# Minibinder variants against a Chlamydiota holo-[acyl-carrier-protein] synthase

A cysteine in a short loop, with a histidine close by on either side, marked one end of the site on holo-[acyl-carrier-protein] synthase from Chlamydiota. Most of the remaining site lay on beta strands.

Target sequence: MIRGLGIDIIEVARINKVLEGENGRSFLERVFTSTESDYCRRHRSSAKHFAGRWAAKEAIAKALGTGLREEINWTDIEILNDDQGKPYVILSGRLNQKFENPNIMISISHCDTHASAVAIWTT

Starting binder, a helical design of 63 residues: QTEREKVIDYAVNLIIERYSKDPEDPGVPEAMLKDAVKLIVKFFEQNGLTYEQIAELLKKFFS

Co-folded model of the target and the binder:
């Protein structure tokens, strides 16, 4: 049963601008866990990978129907990769409790200018 | 135009219209959006939904 859907698209330039800014790194540290950042930084075009994860977190929030007033902490949503590079989602205990251990499927893609993500909440 | 293509185009237009109301989002590459919608449609196809049912779900979640 499909419980929710989310799509988001983020400009890579937003990430590039943040990565170039002096205070922007603290913003990225609030959005991404150290594990996520380490994975993204291993790639030559790290901004694309950061944008993809950000889009995925936004898409997941949309699929769950949560807004900013629903206590979205960006680190409540962690996007990791398996040994084959396939992304998967880990939600915090708080979100798992609130949504009764939701099954979330994601897909992430990117090009030079944009990253997109799809999130599907199923039971 | 196939029924699949009609549903994809329908959903793309719903999403573009919804996102065009967000002043912080200056636009999206339509091709990337279309590819994302194709993934959603493929998931619903694999779960046995008809294109009419898929269109109803996409309207519910994106309009």
């Amino acid at each position: 049963m499909i419980r929710g859907l989310g799509i988001d698209i983020i400009e890579v330039a937003r990430i590039n601008k943040v990565l170039e800014g002096e205070n922007g790194r603290s913003f990225l540290e609030r959005v991404f866990t150290s594990t996520e950042s380490d994975y993204c930084r291993r790639h030559r075009s790290s901004a694309k990978h950061f944008a993809g994860r950000w889009a995925a977190k936004e898409a997941i929030a949309k699929a769950l129907g949560t807004g900013l007033r629903e206590e979205i902490n960006w680190t409540d949503i962690e996007i990791l990769n398996d040994d084959q590079g396939k992304p998967y989602v880990i939600l915090s205990g708080r979100l798992n409790q609130k949504f009764e251990n939701p099954n979330i499927m994601i897909s992430i893609s990117h090009c030079d200018t944009h990253a997109s993500a799809v999130a599907i909440w199923t039971t | 135009q196939t029924e699949r293509e009609k549903v994809i185009d329908y959903a793309v237009n719903l999403i573009i219209e919804r996102y065009s109301k967000d002043p912080e989002d200056p636009g999206v590459p339509e091709a990337m959006l279309k590819d994302a919608v194709k993934l959603i449609v493929k998931f619903f196809e694999q779960n046995g939904l008809t294109y009419e049912q898929i269109a109803e779900l996409l309207k519910k979640f994106f309009s």

All structures and effects on binding were computed, not measured, and may be mistaken. Every replacement was in the binder, and each variant was built on the running best and compared with it.

## P26->V/I40->Y

P26->V/I40->Y was predicted to be harmful and was dropped. In the starting binder, loop residue P26 grazed target E11, while I40 in helix 2 lay against target L5, I7 and V118. The variant could not be placed reliably on the target, so no contacts explained the loss.

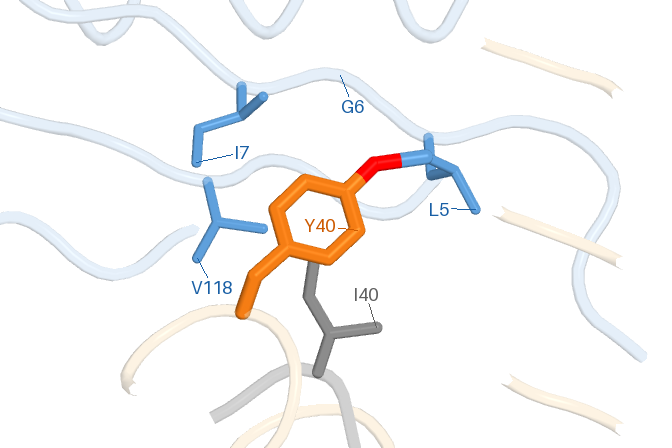
Binder I40->Y, with the old side chain in gray, the new one in orange and target L5, G6, I7 and V118 in blue. Here and below, any dashes link polar atoms that lie close in one sampled model; the text counts only contacts that most of the models share.

## V28->I/L39->M

The pair V28->I/L39->M was predicted to be harmless but no improvement, so the starting design stayed. Loop position 28 loosened its contact with target I9, while methionine at 39 in helix 2 settled against target S107, which leucine had only brushed. These shifts may have offset each other.

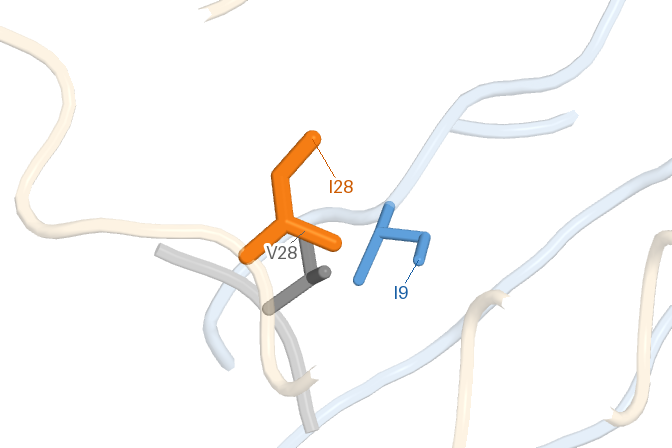
Binder V28->I beside target I9.

## L33->Y/F43->V

With L33->Y/F43->V, both in helix 2, the predicted effect was neutral, and the pair was not kept. Tyrosine retained target I9 but lost I7, and valine retained target M105 and I120 but lost I2 and T122. Contacts elsewhere came and went, perhaps compensating for the losses.

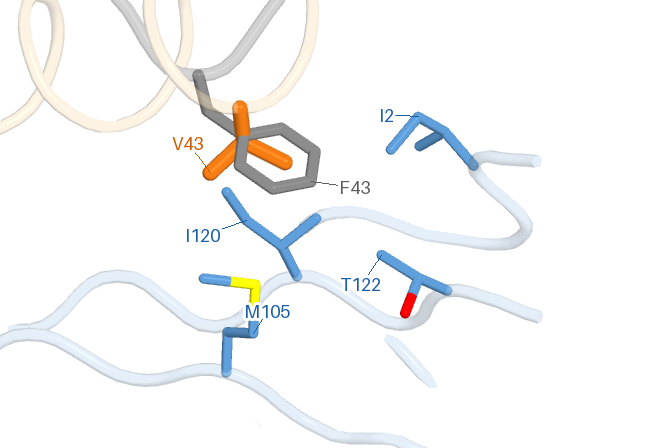
Binder F43->V with target I2, M105, I120 and T122.

## L33->V/F61->M

L33->V/F61->M came out as harmful in the prediction and was discarded. Binder L33 had covered target I7 and I9, and F61 in helix 3 had lain along target I2, R3, G4 and L5. No dependable complex emerged, and the shorter side chain at 33 or the missing ring at 61 could each have been responsible.

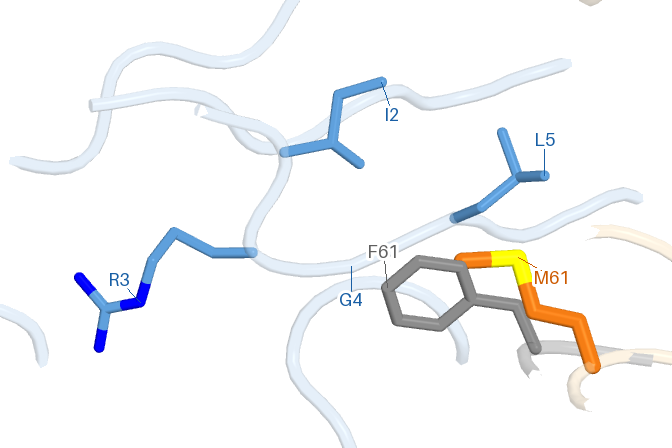
Binder F61->M beside target I2, R3, G4 and L5.

## L39->F

The single replacement L39->F was predicted to be helpful and gave a new running best. Where leucine had hardly reached target S107, phenylalanine rested on S107, V118 and I120. Its broad, rigid ring probably covered nonpolar strand surface that neither leucine nor the earlier methionine had reached.

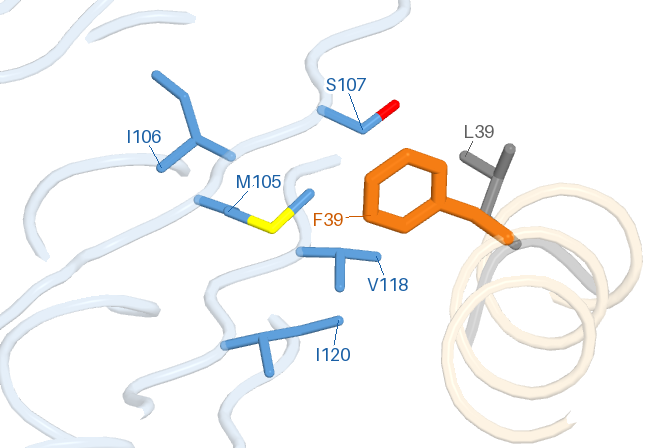
Binder L39->F with target M105, I106, S107, V118 and I120.

## F61->Y

F61->Y was predicted to be harmless, with no gain, and the running best kept phenylalanine. Tyrosine stayed against target G4 and L5 but gave up I2 and R3. The added hydroxyl seemed tolerable, and contact around target G4 and L5 may have been the part that counted.

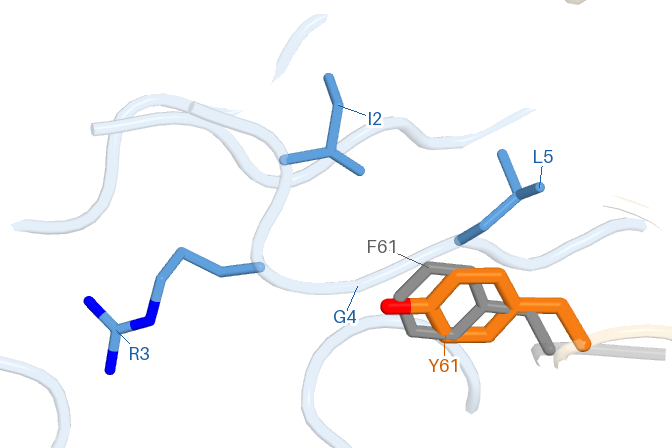
Binder F61->Y next to target I2, R3, G4 and L5.

## K34->R/I40->Y

Predicted to be helpful, K34->R/I40->Y was carried forward. Neither lysine nor arginine at 34 in helix 2 made lasting contact with the target. Tyrosine at 40 kept target L5 and V118, exchanged I7 for I120, and hydrogen-bonded to the backbone of target G6 and A119. Those bonds offered a plausible explanation, but I40->Y was never tested alone and had earlier belonged to a pair predicted to be harmful.

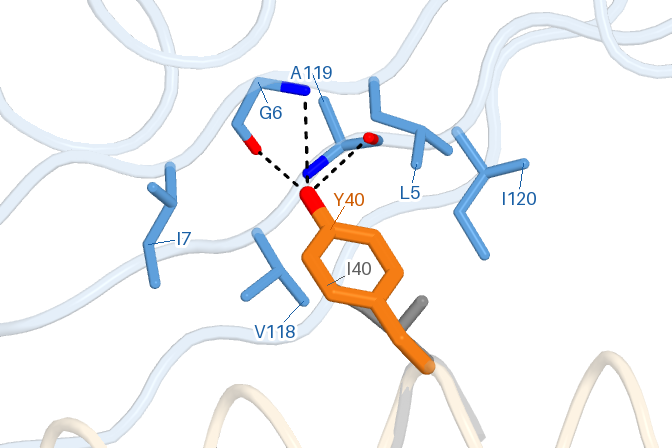
Binder I40->Y among target L5, G6, I7, V118, A119 and I120.

## F43->M/L58->A

F43->M/L58->A was predicted to be very harmful and was rejected. Binder F43 had sat against target M105, I120 and T122, whereas L58 in helix 3 had only skimmed target L5. The variant gave no trustworthy bound structure. A more flexible side chain at 43 or poorer packing within the binder at 58 might have contributed.

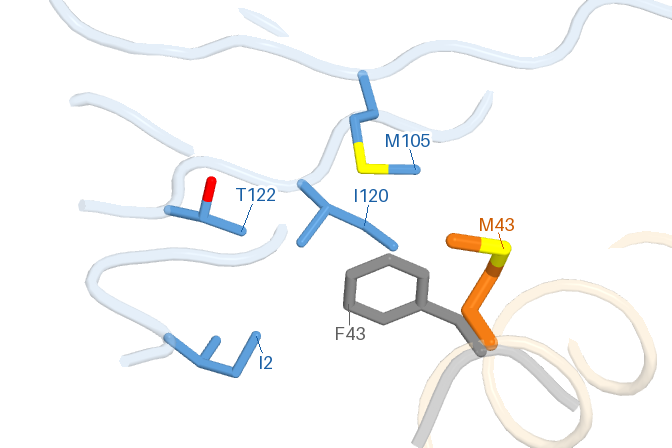
Binder F43->M facing target I2, M105, I120 and T122.

## F61->S

On its own, F61->S was predicted to be strongly harmful, so F61 stayed. Of the target stretch from I2 to L5, serine reached only L5. Gains elsewhere, including a hydrogen bond from the binder's G27 backbone to target H114, did not make up for it. A small polar side chain presumably left bare the surface that a ring could cover over target G4, which has no side chain.

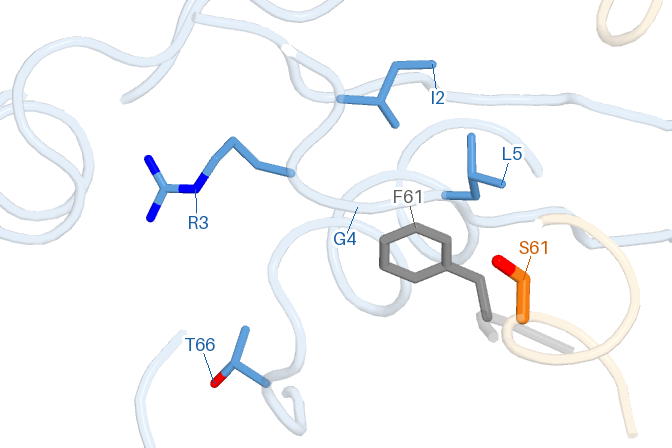
Binder F61->S with target I2, R3, G4, L5 and T66.

## F61->D/F62->W

For F61->D/F62->W, the predicted effect was severely harmful, and neither replacement was kept. The two phenylalanines had together covered target I2 through L5, as well as I7. The new contacts could not be modelled with confidence. Aspartate would be costly to bury on this largely nonpolar strand, although the bulk of tryptophan could also have interfered.

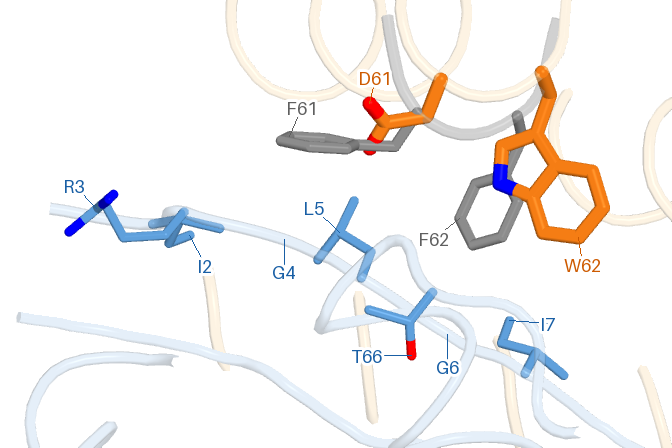
Binder F61->D/F62->W beside target I2 through I7 and T66.

## D25->V/Y40->I/F43->V

D25->V/Y40->I/F43->V was predicted to be very helpful and became the running best. Loop residue D25 had made no stable target contact, but valine met target I9, and the neighboring P26 backbone gained a hydrogen bond to target H114. Restoring isoleucine at 40 kept target L5 and V118 while giving up the tyrosine's hydrogen bonds. Valine at 43 held target M105 and I120 but lost T122. A better-seated loop may have outweighed these losses, though no single replacement could be credited.

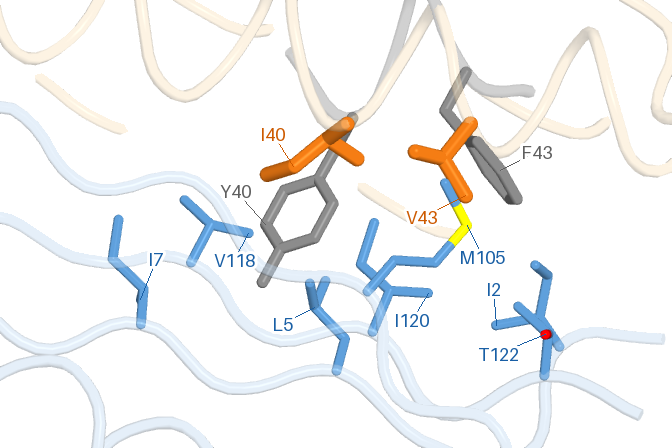
Binder Y40->I/F43->V with target I2, L5, I7, M105, V118, I120 and T122.

## M32->Y

M32->Y was predicted to be highly harmful and was set aside. Methionine, in helix 2, had fitted against target H110, H114, A115 and S116, whereas tyrosine met only target C111. The binder's loop also lost its V25 contact with target I9 and its hydrogen bond to target H114. The rigid ring probably could not fit where methionine had, displacing the loop.

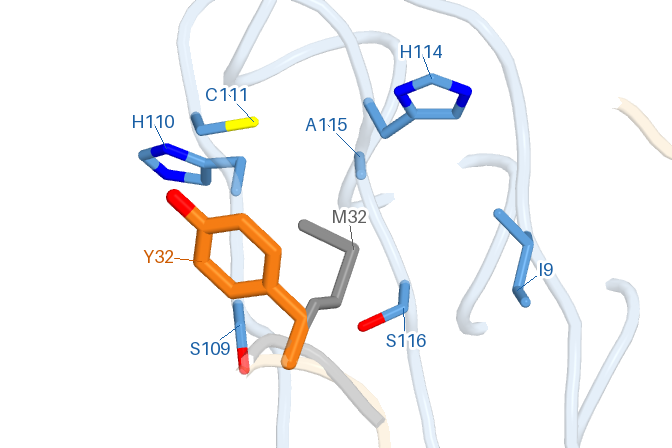
Binder M32->Y near target I9, H110, C111, H114, A115 and S116.

## I15->L/F61->Y

Together, I15->L/F61->Y were predicted to be helpful, and both entered the running best. Position 15 in helix 1 only grazed target I7, before and after. The ring at 61 shifted from target L5 and I7 to G4 and L5, while binder L57 and F62 gained target I2 and L5, respectively. Since F61->Y alone had been neutral in an earlier background, the source of the gain remained unclear.

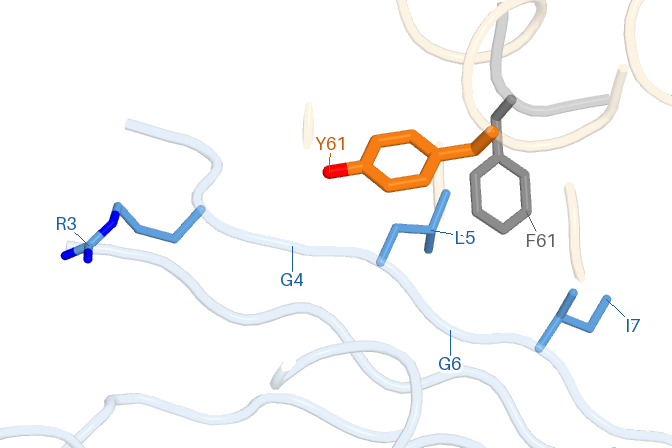
Binder F61->Y along target R3, G4, L5, G6 and I7.

## G27->N/M32->L/N47->Q

G27->N/M32->L/N47->Q was predicted to be harmless, leaving the running best unchanged. Loop position 27 remained at the fringe of target H114. Leucine at 32 kept target H110 and H114, trading A115 and S116 for S109, which suggested that another aliphatic side chain could serve. Glutamine at 47 in helix 2 kept target I2 and added T122 and a hydrogen bond to the M1 backbone, with no net benefit to the variant.

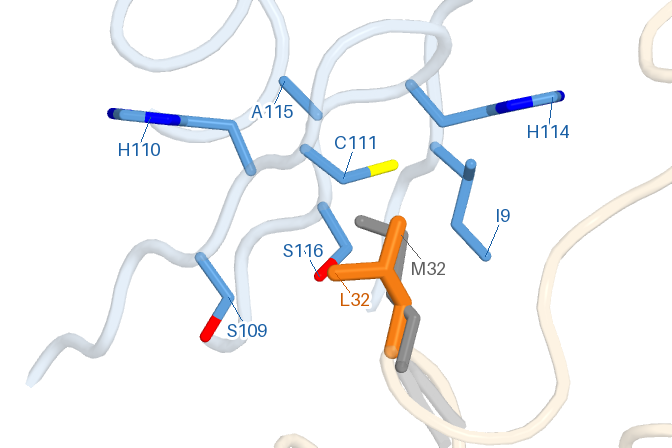
Binder M32->L among target S109, H110, H114, A115 and S116.

## P29->V/F44->I

The prediction for P29->V/F44->I was very harmful, and the pair was abandoned. Valine at 29 still touched target H114, but isoleucine at 44 in helix 2 kept only target I2 and lost I120. In the loop, V25 left target I9, and P26 lost both target E11 and its hydrogen bond to H114. Removing a proline may have loosened the loop, though that effect could not be separated from the loss of the ring.

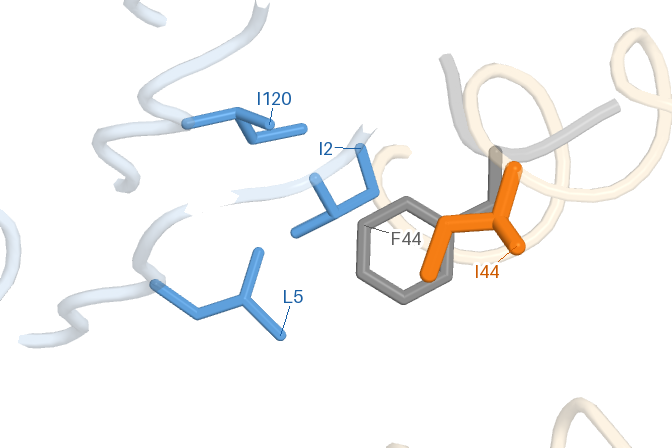
Binder F44->I with target I2, L5 and I120.

## G27->N/N47->Q/F62->L

Neither helpful nor harmful in the prediction, G27->N/N47->Q/F62->L was not adopted. Position 27 again just brushed target H114, and glutamine at 47 again added target T122 and a hydrogen bond to the M1 backbone. Leucine at 62 only skimmed target L5 and I7, where phenylalanine had rested firmly on L5. The gains and losses may have cancelled.

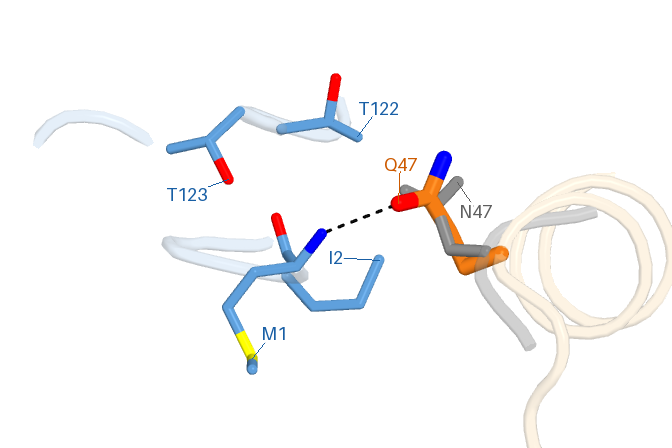
Binder N47->Q beside target M1, I2, T122 and T123.

## The final design and what the target favored

The best design overall carried I15->L/D25->V/K34->R/L39->F/F43->V/F61->Y, with position 40 back at isoleucine. It was predicted to bind far better than the start, and its interface was modelled with confidence.

Final sequence: QTEREKVIDYAVNLLIERYSKDPEVPGVPEAMLRDAVKFIVKVFEQNGLTYEQIAELLKKYFS

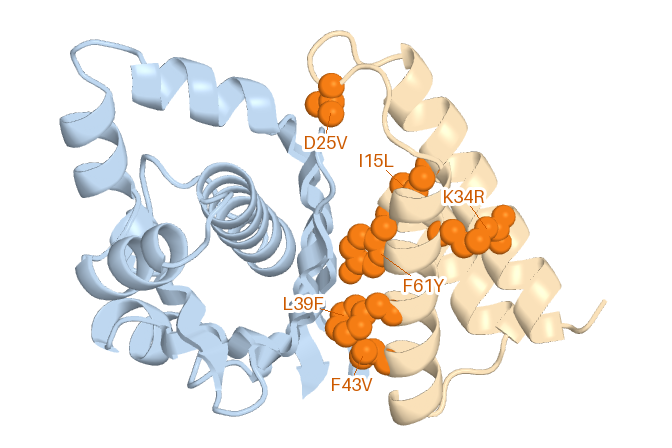
The final complex, with the target in pale blue, the binder in pale orange and side chains that differ from the start as orange spheres.

The predictions favored a largely nonpolar binder face spread across the target's strands. At its center, they preferred phenylalanine at 39 over target S107, V118 and I120, accompanied by I40, V43 and F44 covering target I2, L5, M105, V118 and I120. Positions 40 and 43 accepted either aromatic or branched aliphatic side chains, depending on the other replacements. At one end, position 61 called for a ring, phenylalanine or tyrosine, over target G4 and L5. At the other, the favored designs placed valine at 25 against target I9, retained the loop prolines at 26 and 29, and fitted methionine or leucine at 32 beside target H110 and H114.

The clearest things to avoid were a small polar residue at 61 and a bulky tyrosine at 32. Aspartate at 61 and the loss of binder P26, P29, F44 or L58 were also disfavored, though only ever tested alongside other replacements. Extra hydrogen bonds did not reliably improve predicted binding, which appeared to depend more on well-fitted nonpolar side chains and a seated loop.